Side-chain replacements in a minibinder designed against an ArsR family regulator

The starting design was a 64-residue helical minibinder that had no well-defined position on its target, an ArsR family transcriptional regulator from Geomicrobium (possibly one domain of the protein). All structures and binding effects described here were computed, and however plausible, they remain predictions.

Target sequence: MKEIFVMTTYEQVRAVSDSFRSRMLVNFGTQPLTGQQLAEKLDISRSKIHYHLNELEKNGIIEIVRREEKNGIMQKFYQPVAKSYIVDDKLLDFFGGSDLRSKGSMTNTFRGDQETFEKFMKRVNDDFQNALGEYSTDDPYLSEYVLHVDWYKKDNNS

Starting binder sequence: NDMIARNFRLMLSFLIRMGLEEEAEEYASLSFSFLSRDDDEDLDEIDDRFERLLDRVDRRLRRR

Predicted structure:
Amino acid sequence: MKEIFVMTTYEQVRAVSDSFRSRMLVNFGTQPLTGQQLAEKLDISRSKIHYHLNELEKNGIIEIVRREEKNGIMQKFYQPVAKSYIVDDKLLDFFGGSDLRSKGSMTNTFRGDQETFEKFMKRVNDDFQNALGEYSTDDPYLSEYVLHVDWYKKDNNS
Amino acid sequence: NDMIARNFRLMLSFLIRMGLEEEAEEYASLSFSFLSRDDDEDLDEIDDRFERLLDRVDRRLRRR
Repeated sequence: MKEIFVMTTYEQVRAVSDSFRSRMLVNFGTQPLTGQQLAEKLDISRSKIHYHLNELEKNGIIEIVRREEKNGIMQKFYQPVAKSYIVDDKLLDFFGGSDLRSKGSMTNTFRGDQETFEKFMKRVNDDFQNALGEYSTDDPYLSEYVLHVDWYKKDNNS
Repeated sequence: NDMIARNFRLMLSFLIRMGLEEEAEEYASLSFSFLSRDDDEDLDEIDDRFERLLDRVDRRLRRR
């Protein structure tokens, strides 16, 4: 099971954004489950469970990891492909109507205390704002580029 | 639960960016009801409303 699965289609996002399928994903636990086992765990009909298992599996959100035949009936054991699911930025940009190549990302890790990190980010922001001041223009014939910078404290608080 | 709330926020952001404001408002309301529910609340109605809303979103995204 991966730590992160990157969703690249609307259908994948839709698959995990349903309240029922979200509950299914949380309730898989650490072992593969059959549709019957999951239905029992959620106290839900088997037919409803099988519909949603198909929706998740066809979009690559869960996978079949084992098959067993019992009394002529195939038993499929499912497992989530990852512990977390995120959306590819290209999907959001594509649907947002950007005509530009919105390609570009950076990942950096800072190790230090919060005060030192905040001083670092202040320097970065100050330099960025100074550079923007040099190129500030209202020319309507120029394209607008958007730079979005996110950061977060990496810890395991729950 | 953190994964669920994150997924809901992703869909909500998507709906807003696609200009589906009415669907986004309903999705936000349903997401809040789901995340703030008591263990005793009937989830069948919430589940049905989610399914119907996502079906409407699908149809709007496929319009010609």

Each variant was made from the running best, initially the starting design, and compared with it. All replacements were in the binder.

The first variant, I4F/L54R, put an aromatic ring in helix 1 and a positive charge in helix 3. With the binder's position uncertain, neither old residue had identifiable contacts. The pair was predicted to impair binding and was dropped. The variant had no settled position either, so neither replacement could be singled out.

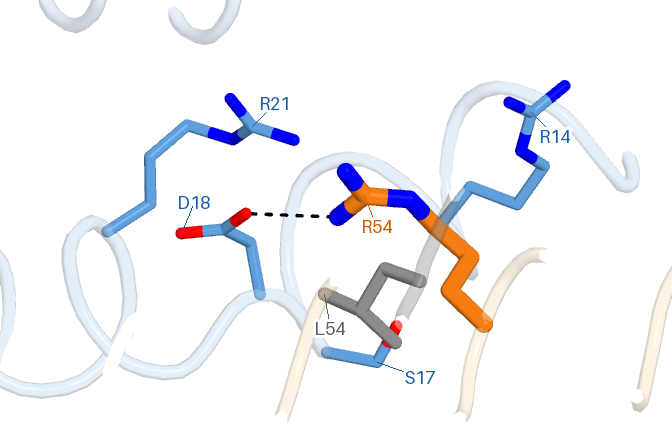
L54R near target R14, S17, D18 and R21, with the old side chain in gray, the new one in orange and target residues in blue. Dashes in these pictures mark polar contacts in a single prediction; the discussion ignores those that don't recur across predictions.

I46M/E51D exchanged a branched hydrophobic residue for a flexible one and shortened an acidic side chain, both in helix 3 and both without known target partners. Predicted binding was essentially unchanged, and the starting design was retained. These conservative replacements left the binder's placement unresolved.

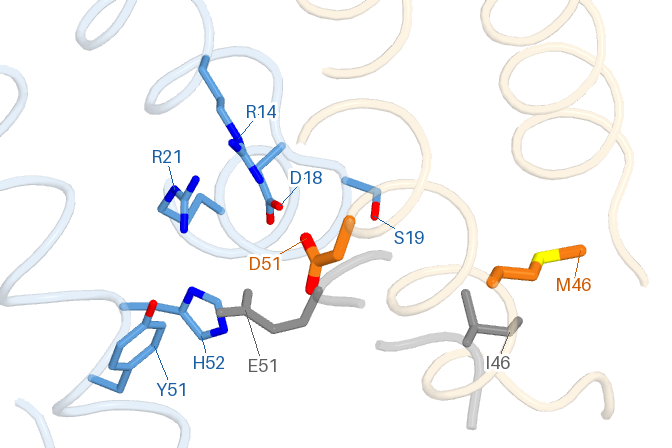
I46M/E51D with target R14, D18, S19, R21, Y51 and H52.

M18F/E51D combined the same shortened acid with a phenylalanine in helix 1, where M18 had no assignable contacts. This combination was predicted to impair binding and was discarded. No reliable arrangement emerged. The earlier neutral pair cast some suspicion on the rigid ring at position 18, but neither replacement was tested alone.

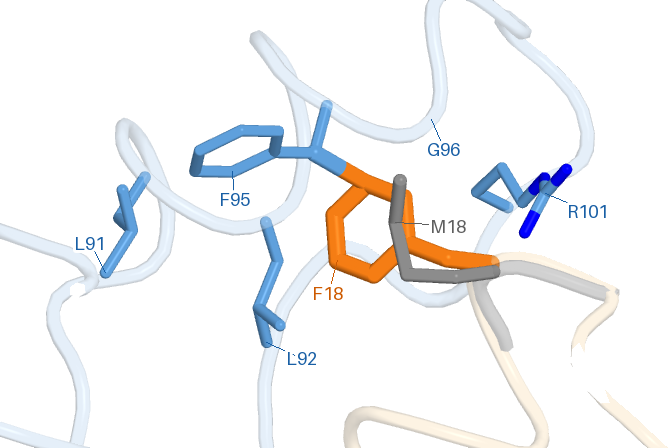
M18F with target L91, L92, F95, G96 and R101, the old binder laid onto the new pose.

M3R introduced a charge near the start of helix 1, replacing a methionine whose target neighbours were uncertain. It was predicted to impair binding and was not kept. The binder still lacked a dependable position, leaving no contacts to explain the loss.

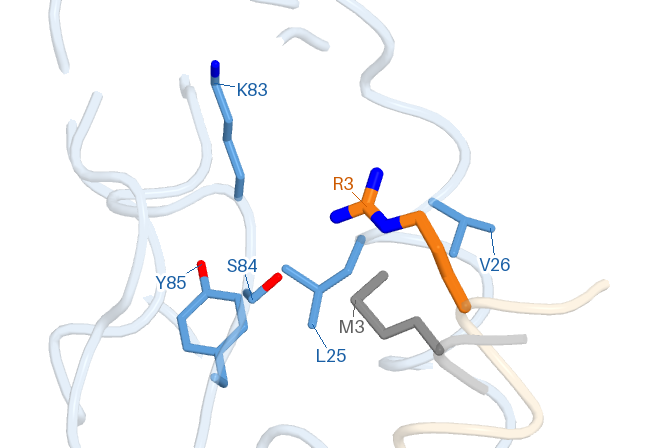
M3R with target L25, V26, K83, S84 and Y85.

R37M removed a positive charge from a binder loop, again at a position with no established contacts. The prediction showed no appreciable effect on binding, and the running best stayed as it was. Docking remained ambiguous.

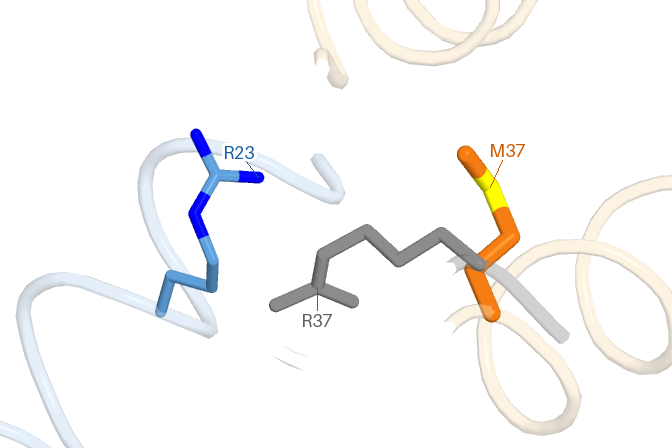
R37M beside target R23.

In L43F/D55S, a helix 3 leucine became aromatic and an aspartate in the same helix lost its charge. Neither had a defined partner. Binding was predicted to stay about level, so the pair was set aside. The new side chains could not be placed with confidence either.

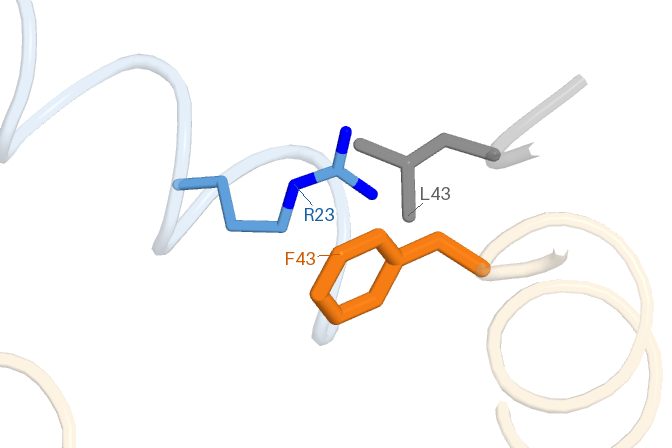
L43F beside target R23.

L54Y placed a large aromatic residue in helix 3, where the contacts of L54 were still unknown. The replacement was predicted to impair binding and was rejected. No firm interface appeared. Both variants with a larger, more polar residue here had fared poorly, suggesting that leucine suited the position, although only this one isolated the effect.

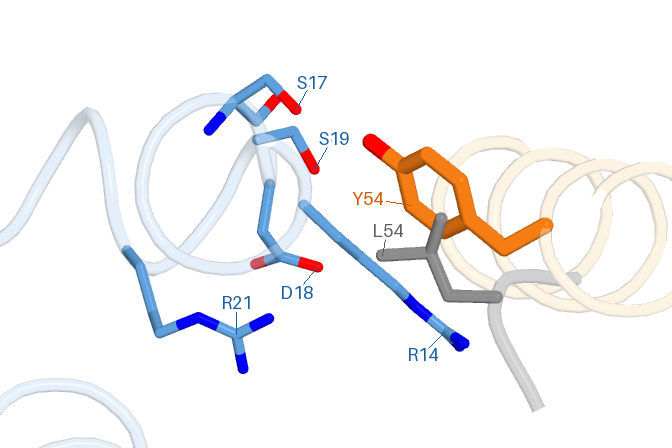
L54Y with target R14, S17, D18, S19 and R21.

S13R replaced a small helix 1 residue, which had no identifiable partner, with a long, charged one. It was predicted to improve binding and became the running best. The binder now adopted a defined position, although R13 only grazed target L92. So slight a contact did not explain the gain, and arginine's greater helix propensity may have contributed.

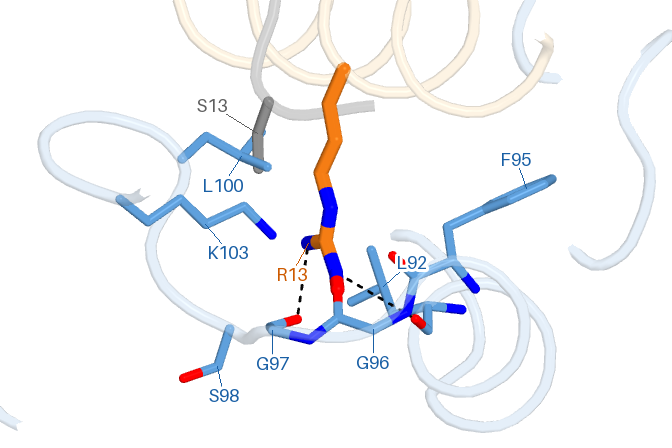
S13R with target L92, F95, G96, G97, S98, L100 and K103.

N7L exchanged a polar helix 1 residue, which lay against target V16, for a hydrophobic one of similar size. This replacement was predicted to improve binding and was carried forward. L7 kept the V16 contact, while binder F8 and F50 both came to rest against target D18. The benefit may have come from a better seating of the binder as a whole, since the partner at position 7 had not changed.

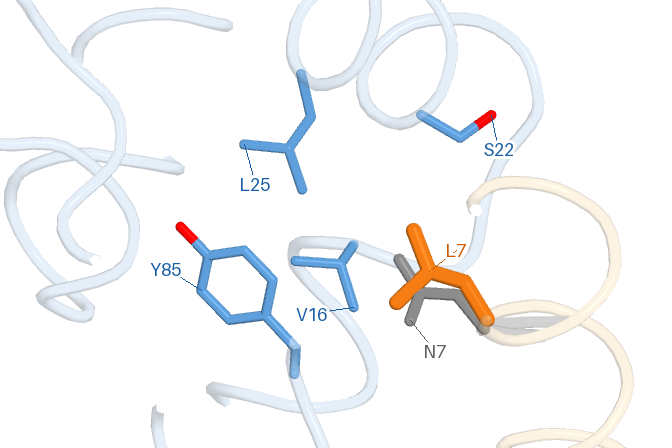
N7L with target V16, S22, L25 and Y85, the old binder laid onto the new pose.

F8N substituted a small amide for the helix 1 ring that covered target S17 and D18. It was predicted to impair binding severely and was discarded. The binder no longer had a defined position at all. The ring probably supplied a broad packing surface, and perhaps support for the binder's own fold, that asparagine could not provide.

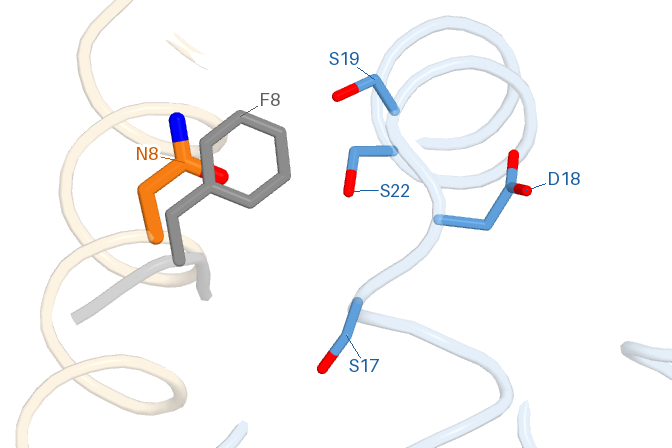
F8N with target S17, D18, S19 and S22.

F14V shrank a helix 1 side chain that had leaned on target Y10. The variant was predicted to improve binding greatly and became the running best. V14 instead nestled against target V87 and L92. Binder I4 gained contact with target R23, binder L10 met target I86, and binder R37 was no longer close to the like charge of target R23. The phenyl ring had probably been too bulky, and a compact hydrophobic residue let the helix settle along its length.

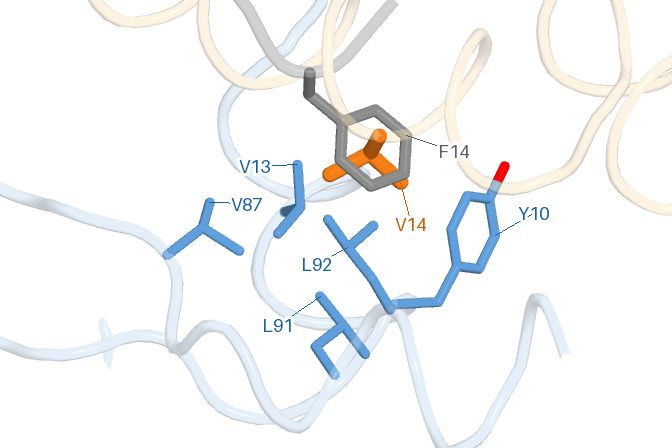
F14V with target Y10, V13, V87, L91 and L92.

L43A trimmed a helix 3 leucine that rested on target R23. The truncation was predicted to impair binding, so leucine stayed. A43 scarcely reached R23, and binder R17 now lay near the like charge of target K103. Arginine has a hydrocarbon stem that can support nonpolar packing, and alanine was probably too short to use it.

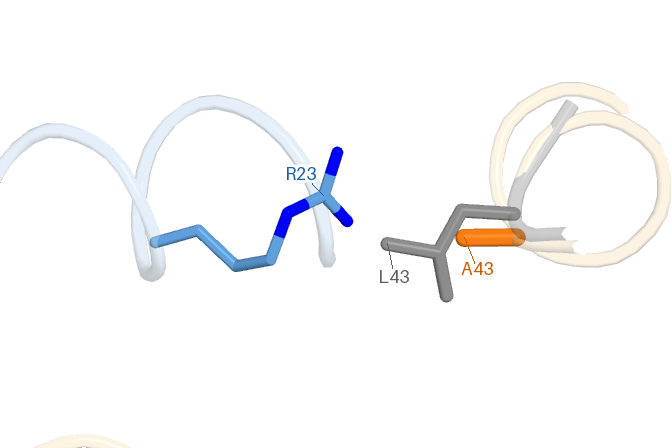
L43A beside target R23, the old binder laid onto the new pose.

D2E lengthened an acidic residue at the start of helix 1 that made no persistent contact with the target. Predicted binding hardly moved, and the replacement was not adopted. E2 also found no steady partner, as expected for a position outside the interface.

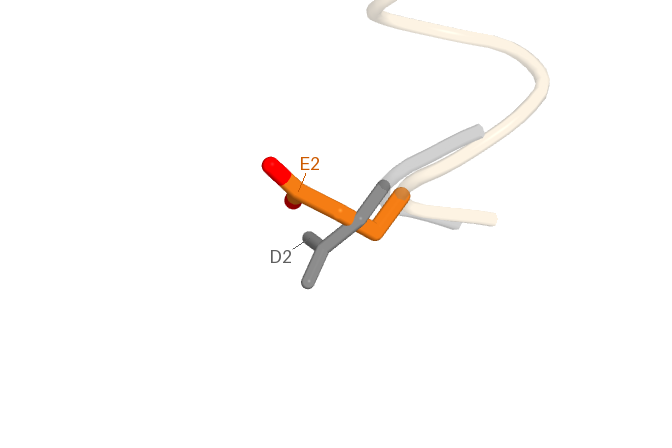
D2E, with no target residue close enough to be drawn.

L10N/M18Q replaced two hydrophobic helix 1 residues with amides. L10 had lain on target I86 and V87, and M18 on target Y10 and F95. Together the replacements were predicted to improve binding, and both were kept. N10 packed against target M7 and V87 and hydrogen-bonded to the backbone of target Y85, while Q18 bonded to the backbone of target L91. Binder L7, M11 and R13 also gained packing on target S22, R14 and L92, respectively. The amides plausibly satisfied exposed backbone groups that the hydrophobic residues could not, although their individual contributions were not separated.

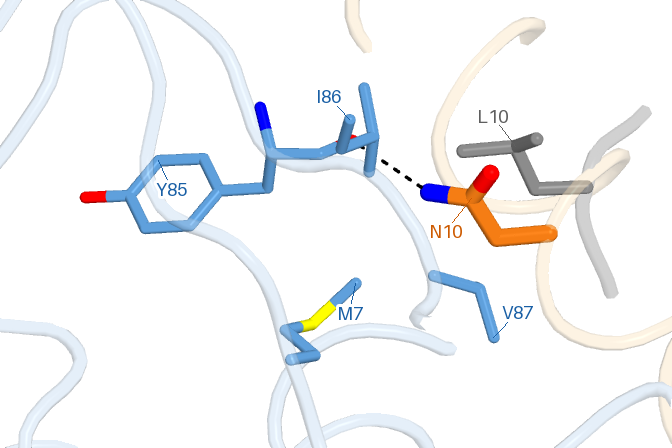
L10N with target M7, Y85, I86 and V87.

L7M put a longer, unbranched side chain in place of the leucine that now touched target V16, S22, L25 and Y85. It was predicted to impair binding and was dropped. The methionine kept the other partners but lost S22, and binder N10 parted from target M7. Binder I16 reached target H148, while binder R37 again approached the positive charge of target R23. The site may have favored a compact, branched shape over hydrophobicity as such.

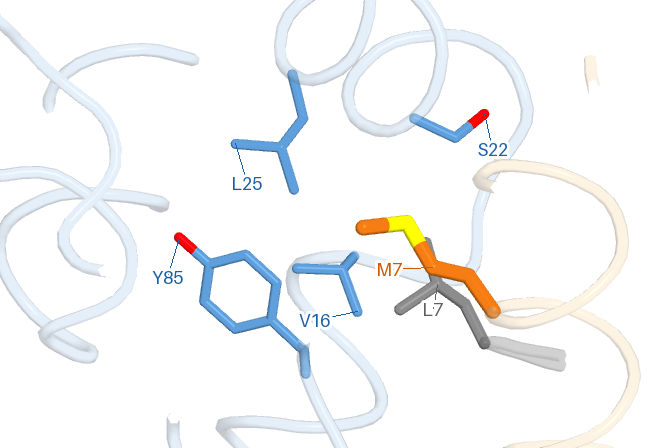
L7M with target V16, S22, L25 and Y85.

L7N restored the original asparagine at the same site, among target V16, S22, L25 and Y85. Little change in binding was predicted, and L7 remained in the running best. N7 touched only V16, binder M3 left target V26 and Y85, and binder N10 left target M7. However, binder N1 reached target V26, and binder R17 hydrogen-bonded to the backbone of target L92. These gains may have offset the losses. Leucine's earlier advantage thus seemed to depend on the surrounding sequence.

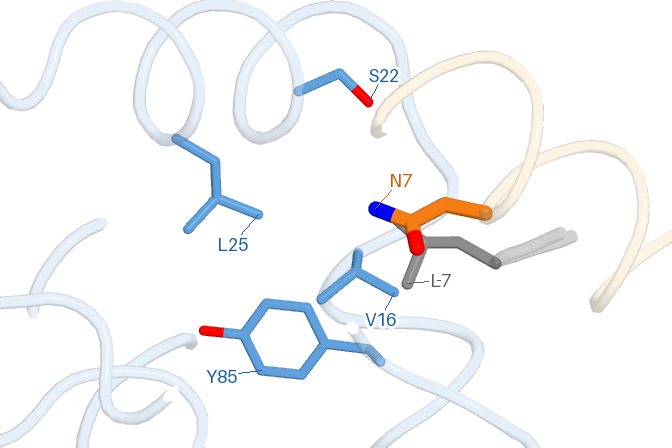
L7N with target V16, S22, L25 and Y85.

M3R/I16R introduced two arginines into helix 1. M3 had packed against target L25, V26 and Y85, whereas I16 only brushed target F94. The pair was predicted to improve binding and became the running best. R3 retained only V26, and R16 had no lasting target contact. Binder N10 gained packing on target I86 and a hydrogen bond to the backbone of target V87, and binder V14 regained target L92 as R13 lost it. The benefit may therefore have been indirect, through a closer fit of the middle of the helix. M3R alone had been unfavorable in the starting design, so either I16R or the changed background could have made the difference.

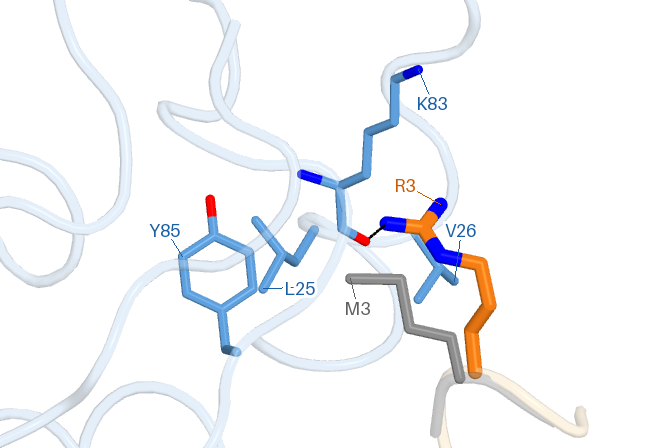
M3R with target L25, V26, K83 and Y85.

The best design overall carried M3R/N7L/L10N/S13R/F14V/I16R/M18Q. It had a confidently modelled interface and was predicted to bind far better than the starting design.

Final binder sequence: NDRIARLFRNMLRVLRRQGLEEEAEEYASLSFSFLSRDDDEDLDEIDDRFERLLDRVDRRLRRR

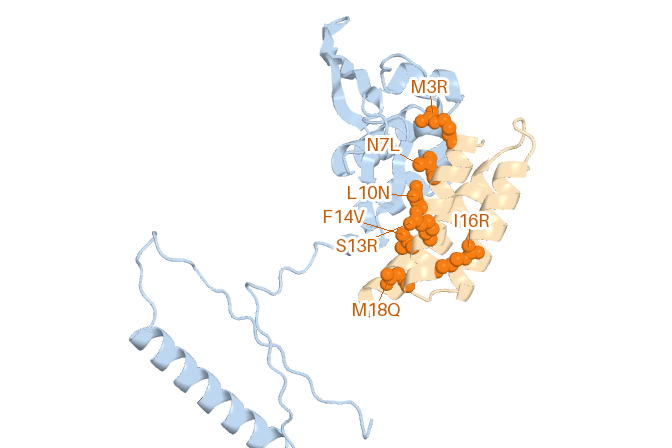
The final complex, with the target in pale blue, the binder in pale orange and side chains that differ from the start as orange spheres.

The predictions favored a binder whose first helix fitted closely against the target. Position 8 needed its aromatic ring over target S17 and D18, whereas position 14 did far better with a small hydrophobic residue against target V87, L92 and F94. Position 7 suited a compact, branched side chain near target V16, S22, L25 and Y85. Amides at positions 10 and 18 were favored as a pair, with N10 finally bonding to the backbone of target Y85 and V87 and Q18 resting on target F94. Arginine was favored at position 13, and jointly at 3 and 16, for less clear reasons. Binder I4 and M11 completed this face, packing around target R23 and R14, respectively.

Helix 3 supplied nonpolar packing, with L43 on target R23, F50 and L54 around target D18, and V57 and L61 on target Y10. Its aspartates matched the target's positive charges, D44 pairing with target K48, D47 with target R23, and D55 and D58 with target R14, although these salt bridges were not tested individually. The predictions argued against asparagine at binder position 8, phenylalanine at 14, methionine at 7, alanine at 43 and tyrosine at 54. More tentatively, they disfavored bringing binder arginines close to target R23 or K103.